# Mutating a nanobody against a DUF6673 protein

The target was a DUF6673 domain-containing protein from Clostridium.

Target sequence: MIINGVELKDLDILDLEVAEKYEKALKSVENISKKVQGMTIVESIKTQCNVIFKVFNDLFGEGTDKEVFGDKVNLMTCLKAFEELVSQVNTPNSEMKKMLDKYSSNRATRRSKK

Starting nanobody, numbered sequentially along the chain: QVQLQESGGGLVQAGGSLRLSCTTSGLTYRIGSLSWFRQAPGEEREFVGAILRLEGSTDYADSVKGRFTISRDNAKNTFYLQMNSLKTEDTAVYYCAAKSWIGLILGGGPDYWGQGTQVTVSS

A model of the two together, with the target as the first chain:
């Protein structure tokens, strides 16, 4: 998958360990707004970006945050990268897409053979 | 693309109860949270409450705390607003609205809106 212009391995969301890590990562991001209440803008940017850095490192391996983001700590870049991740995990890969299309075609074919 | 549709509005007597539903469809994985808003005639739209889609933590406006409860049924892609001990002041059009992940984090307004359902509380 491509995140912030960087190629990362695809995540097999049908693998239980990957799915569990992914769900945990999503829940940590859901709680960001509560976590940053009362912080300065500097503390808030740092905290939110660090949550997203940890998401990438937990899912793809240690050091992935440096690969994707370099030394830049930019909130909008981090949020867009996270949204790209969510979108690509929930989009069927080419093999899954071919299987889904095959089942839709096979249903139409089964009806015509009856 | 995310679509929201409210249902369950109607006429109810003060002290009564009503349950609203919000059915979500389309790219529902983009939803980070769901919120309920209401707008009475001649007033600005006001926040009622919100729920995180996955964690399920809730937050409520002070005016409805203890009377209203938000819940979800992820298997049906549906969110609920249970309204108890209704008052005539609760009369409004009720909207469900959703924040994307970016909207949830940045604290901006909702990214997606339903069309609304009328709730009328008679004395």

All structures and effects described here were predicted by computation, and none was measured by experiment.

## 1. Tyr29Leu

The Tyr29Leu variant was dropped, as it was predicted to bind worse than the starting design. The mutation replaced an aromatic ring and its hydroxyl in the binder's CDR1 with a smaller aliphatic side chain. Neither design could be placed reliably on the target, so the difference could not be traced to a contact.

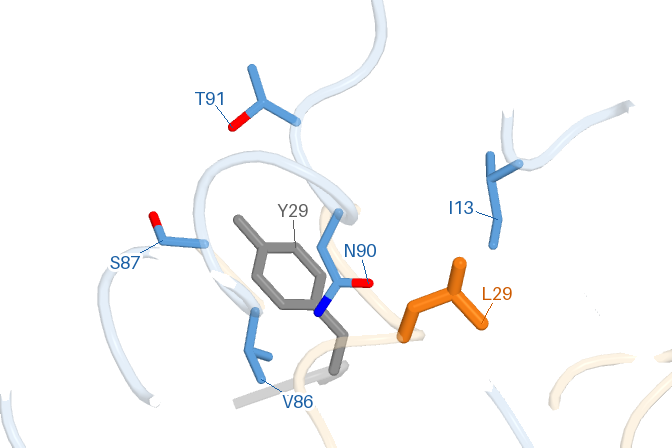
Tyr29Leu near target Val86, Ser87 and Asn90, with the old side chain gray, the new one orange and the target's residues blue. Each close-up shows one of several predicted models, with close polar atoms joined by dashes; only those that persist from model to model count as bonds in the text.

## 2. Leu52Tyr

In the binder's CDR2, the Leu52Tyr change decreased predicted affinity for the target. Tyrosine needs more room than leucine and brings a polar tip, but the binding geometry was uncertain with either residue, leaving the cause unknown. The starting design remained the running best.

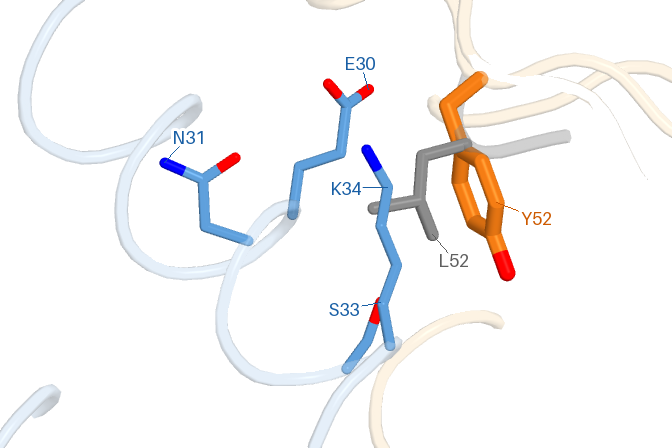
Leu52Tyr with target Glu30, Asn31, Ser33 and Lys34.

## 3. Ile102Pro

With Ile102Pro installed in CDR3, the nanobody was predicted to be an inferior binder, and Ile102 stayed. Proline removes a backbone NH and restricts the shapes a loop can take. Without a trustworthy model of either complex, there was no telling whether that mattered here.

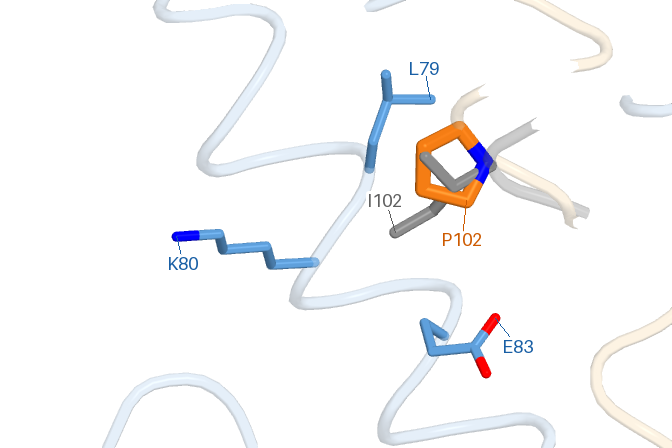
Ile102Pro with target Leu79, Lys80 and Glu83.

## 4. Tyr29Phe

Following Tyr29Phe, the target was expected to be bound worse than by the running best. This mutation kept the CDR1 ring and removed only its hydroxyl. Together with Tyr29Leu, it hinted that hydrophobicity alone was not enough at this position, although no dependable pose was available to show a role for the hydroxyl.

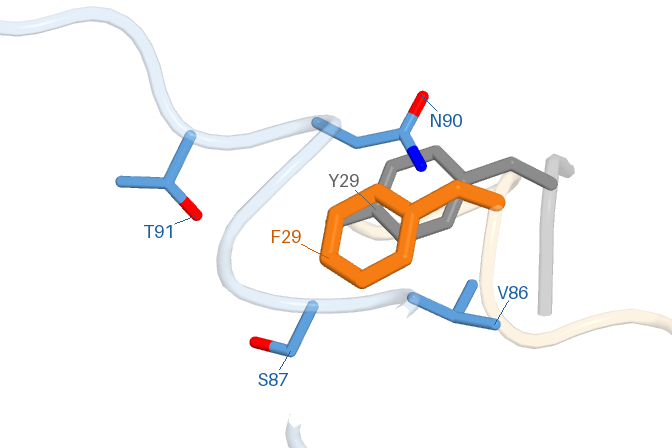
Tyr29Phe with target Val86, Ser87, Asn90 and Thr91.

## 5. Leu54Pro

Computationally, the binder carrying Leu54Pro bound unfavorably compared with the running best. Proline shortened the hydrophobic side chain and constrained the backbone of CDR2. Either could have been costly, but the placement on the target was again unresolved. Leu54 was retained.

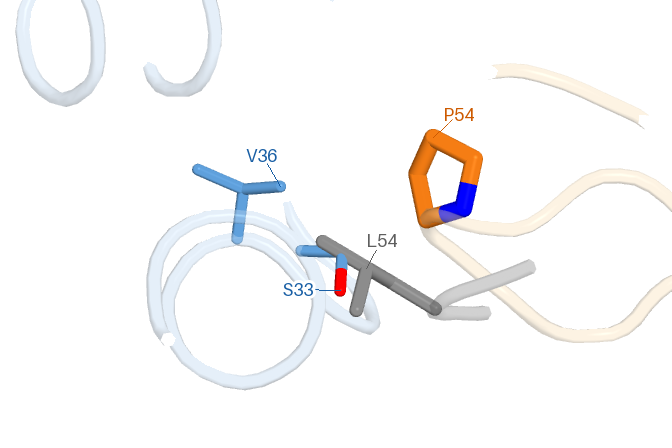
Leu54Pro with target Ser33 and Val36, the old binder laid onto the new pose.

## 6. Leu52Phe

The Leu52Phe variant was also discarded, with weaker predicted binding. It had no well-defined pose, so contacts offered no explanation. Since phenylalanine and tyrosine had both fallen short of leucine, the aromatic ring they share seemed a likelier problem than tyrosine's hydroxyl.

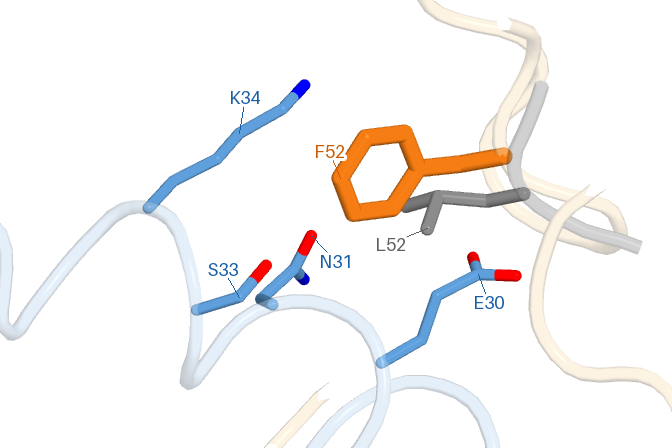
Leu52Phe with target Glu30, Asn31, Ser33 and Lys34.

## 7. Trp101Tyr

Within CDR3, the Trp101Tyr change increased the binder's predicted affinity, and this variant became the running best. Whereas the tryptophan design had no reliable pose, the tyrosine design settled onto the target's helices. Tyr101 lay against target Leu26, Val29, Glu30 and Phe82 and formed a hydrogen bond to Glu30.

Tyrosine plausibly suited this mixed surface because its ring could cover nonpolar side chains while its hydroxyl could serve a neighboring carboxylate. The larger tryptophan may have been harder to accommodate.

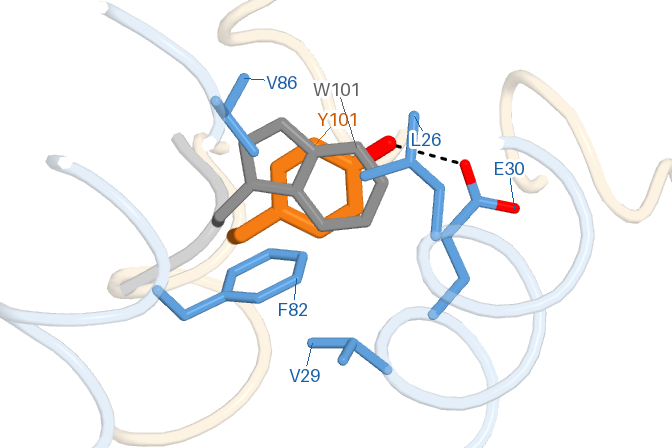
Trp101Tyr with target Leu26, Val29, Glu30, Phe82 and Val86.

## 8. Glu55Ala

Once Glu55Ala was installed in CDR2, the model indicated a poorer binder than the running best. Glu55 had rested against target Asn31 and made a backbone hydrogen bond to target Glu30. Alanine kept the hydrogen bond but lost the Asn31 contact.

Elsewhere, binder Ser57 lost its hydrogen bond to target Lys34, while binder Leu104 gained contact with Glu30. The longer side chain apparently helped seat CDR2 in a way the backbone alone could not, and Glu55 was kept.

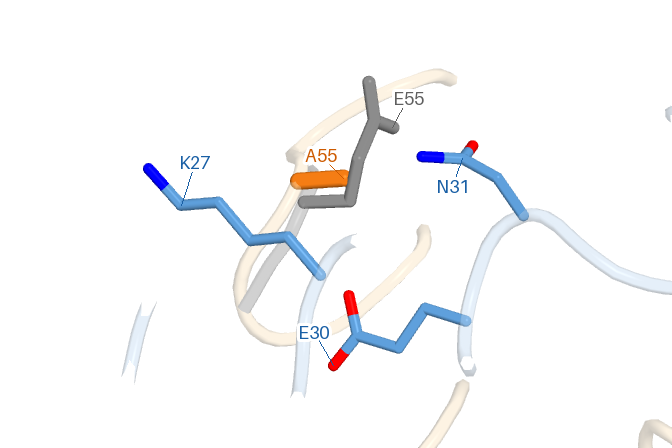
Glu55Ala with target Lys27, Glu30 and Asn31.

## 9. Gly109Glu

After Gly109Glu, the target was predicted to be bound about as well as by the running best. Neither residue at this CDR3 position made a lasting contact with the target, which probably explained why the added charge mattered so little. Binder Leu104 again picked up target Glu30, with no net benefit, and the mutation was not carried forward.

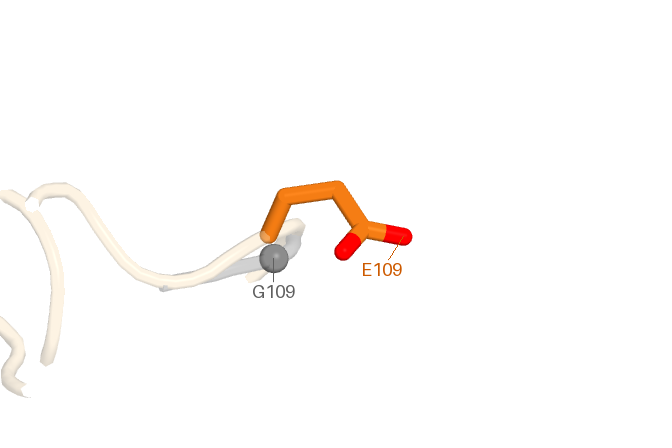
Gly109Glu, with no target residue close enough to be drawn.

## 10. Ile102His

In the calculations, the binder carrying Ile102His compared very unfavorably with the running best. Ile102 had nestled against target Leu79 and Glu83, and with histidine the complex no longer had a dependable pose. A branched hydrocarbon is a natural partner for leucine and for the nonpolar stem of glutamate. The flat, polar imidazole was presumably a poor substitute, and Ile102 stayed.

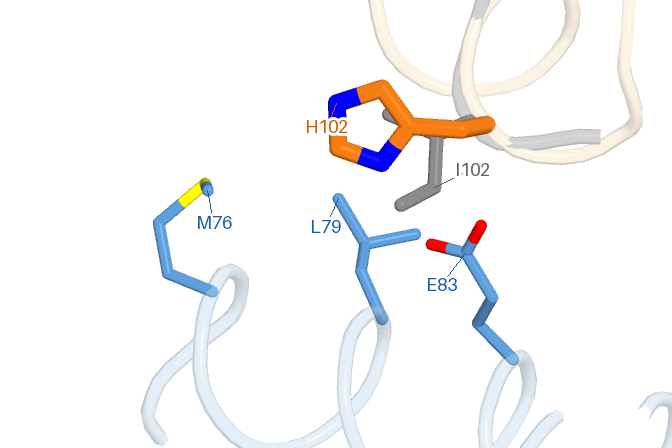
Ile102His with target Met76, Leu79 and Glu83.

## 11. Gly32Lys

The Gly32Lys variant was rejected, with far worse predicted binding. Gly32, in the binder's CDR1, had only grazed target Glu30. A lysine near that acid might have looked like a route to a salt bridge, yet the variant could not be positioned with confidence. There may have been no room for a long side chain, or the loop may have needed glycine's backbone freedom.

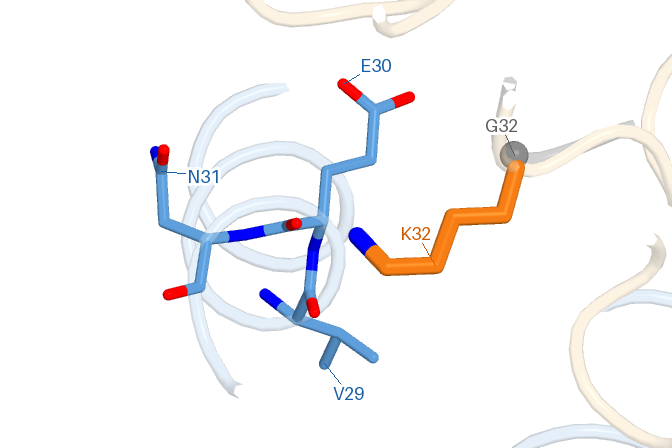
Gly32Lys with target Val29, Glu30 and Asn31, the variant laid onto the earlier design's pose.

## 12. Tyr29Asp

The Tyr29Asp change in CDR1 lowered the binder's computed affinity and was not kept. Tyr29 had leaned on target Val86 and Asn90. Aspartate held on to Asn90 and formed a hydrogen bond to target Tyr22, but gave up Val86. Binder Arg30 also gained a hydrogen bond to target Ser87, while binder Glu55 lost touch with target Asn31.

The new hydrogen bonds evidently did not repay the losses. As leucine and phenylalanine had also fared worse, this position seemed to prefer tyrosine's combination of a ring and a polar tip.

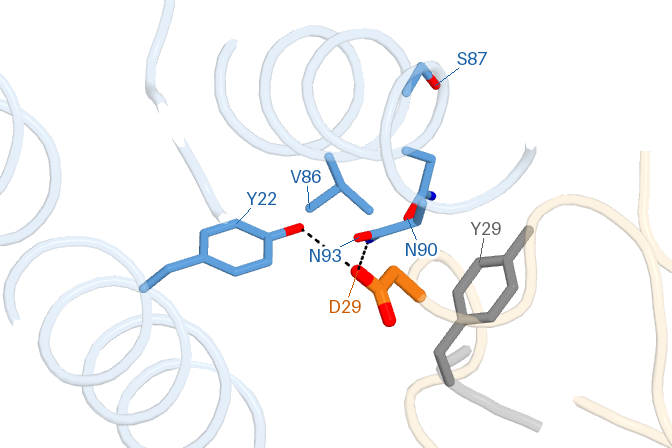
Tyr29Asp with target Tyr22, Val86, Ser87 and Asn90.

## 13. Ile105Leu

With Ile105Leu in CDR3, the nanobody was predicted to be a far superior binder, and it became the running best, carrying Trp101Tyr with it. Ile105 had touched target Ile32 and Leu79. Leucine kept Leu79 and exchanged Ile32 for target Val29, Ser33 and Gln48. The two residues are isomers, but leucine branches one carbon farther from the backbone, which probably let it fit better between the target's helices.

The effects spread across the interface. Binder Leu52 came against target Lys34, binder Glu55 formed a salt bridge with that lysine, and binder Leu104 met target Ser33. Meanwhile, binder Tyr29 lost target Val86 and binder Tyr101 lost target Val29. The gain may therefore have come partly from a reseating of the loops.

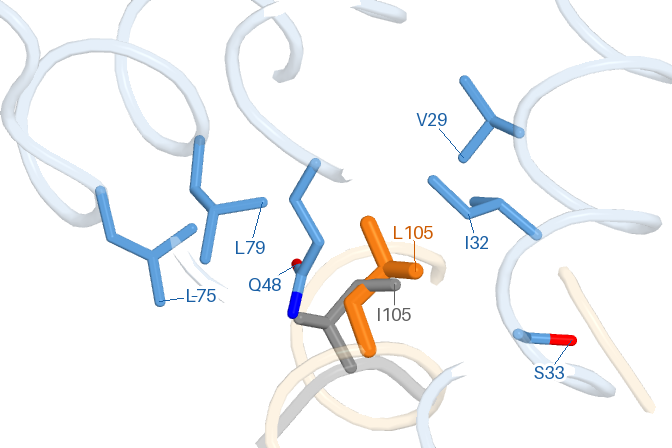
Ile105Leu with target Val29, Ile32, Ser33, Gln48 and Leu79.

## 14. Ile102Tyr

Following Ile102Tyr, the target was expected to be bound far worse than by the running best. Tyrosine preserved isoleucine's contacts with target Leu79 and Glu83 and added Met76, while binder Leu105 picked up target Ile32. These added contacts did not explain the decline. With proline and histidine also disfavored, the site seemed to want isoleucine's compact, branched shape, and that residue was retained.

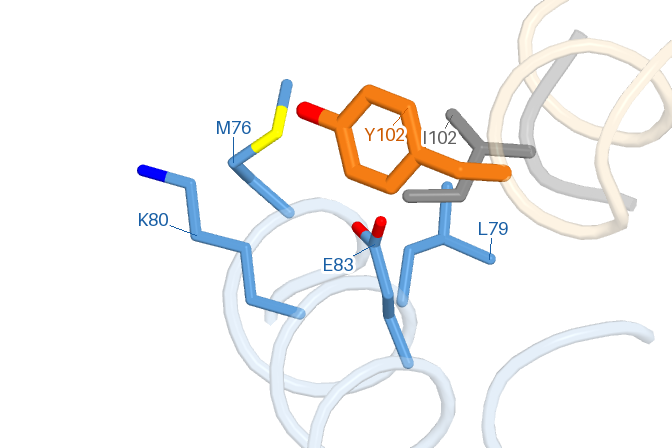
Ile102Tyr with target Met76, Leu79, Lys80 and Glu83.

## 15. Leu105Tyr

Computationally, the binder carrying Leu105Tyr bound much less favorably than the running best, so Leu105 stayed. Leucine had fitted among target Val29, Ser33, Gln48 and Leu79, whereas tyrosine left the complex without a credible pose. A site able to distinguish leucine from isoleucine was probably too snug for a rigid ring with a hydroxyl.

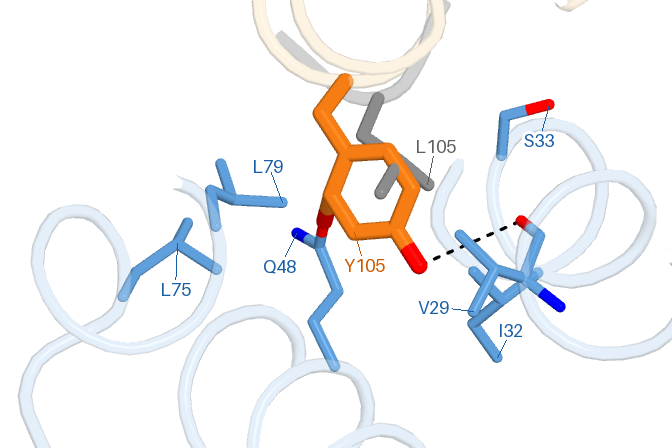
Leu105Tyr with target Val29, Ile32, Ser33, Gln48 and Leu79.

## 16. Gly32Lys

The Gly32Lys variant, now built on the design containing Leu105, was dropped for much weaker predicted binding. As before, glycine had only brushed target Glu30, and lysine left the pose uncertain. The same result in both backgrounds suggested that a residue making little contact could still matter, through the space or flexibility it provided.

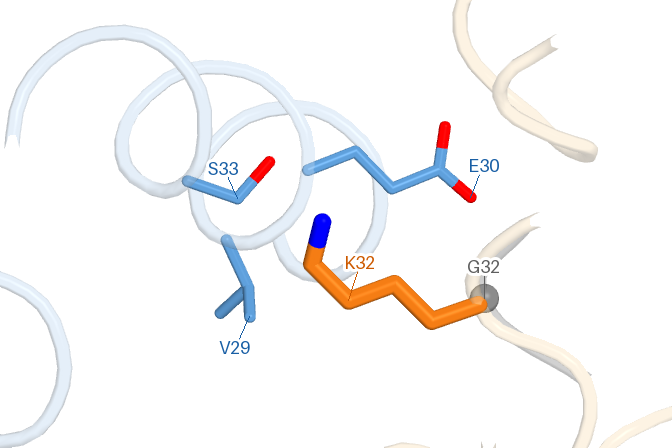
Gly32Lys with target Val29, Glu30 and Ser33, the variant laid onto the earlier design's pose.

## The final design and what the target wants

The overall best design came from variant 13 and combined Trp101Tyr with Ile105Leu. It was predicted to bind far better than the starting nanobody, although its modelled interface was only moderately confident.

Final sequence: QVQLQESGGGLVQAGGSLRLSCTTSGLTYRIGSLSWFRQAPGEEREFVGAILRLEGSTDYADSVKGRFTISRDNAKNTFYLQMNSLKTEDTAVYYCAAKSYIGLLLGGGPDYWGQGTQVTVSS

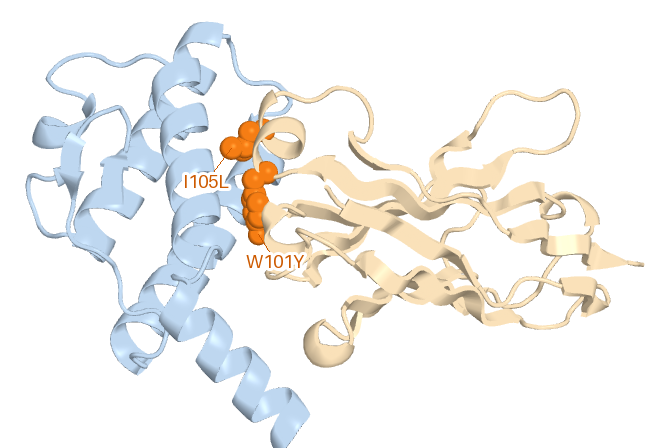
The whole final complex, with the target pale blue, the binder pale orange and the side chains that differ from the start as orange spheres.

The predictions favored a closely fitted, largely hydrophobic CDR3 against the target's helices. Binder position 101 did best with tyrosine, which covered target Leu26 and Phe82 and hydrogen-bonded to Glu30. Position 102 favored isoleucine against target Leu79 and Glu83, and position 105 favored leucine among target Val29, Ser33, Gln48 and Leu79. Binder Leu104 and Leu106 added contacts with target Ser33 and Leu79, respectively, though neither was varied.

In CDR2, the models favored leucine at position 52, against target Glu30 and Lys34, and at position 54, against target Leu26, Lys27 and Glu30. Binder Leu54 and Glu55 both made backbone hydrogen bonds to Glu30, and Glu55 also reached target Asn31 and paired its charge with Lys34. In CDR1, the preferred residues were Tyr29, beside target Asn90, and the minimal Gly32.

The predictions argued against aromatic rings at binder positions 52, 102 and 105, proline at 54 or 102, lysine at 32, trimming Glu55 to alanine, and replacing Tyr29 with leucine, phenylalanine or aspartate. Overall, they favored side chains whose shape matched the site over added bulk or extra contacts.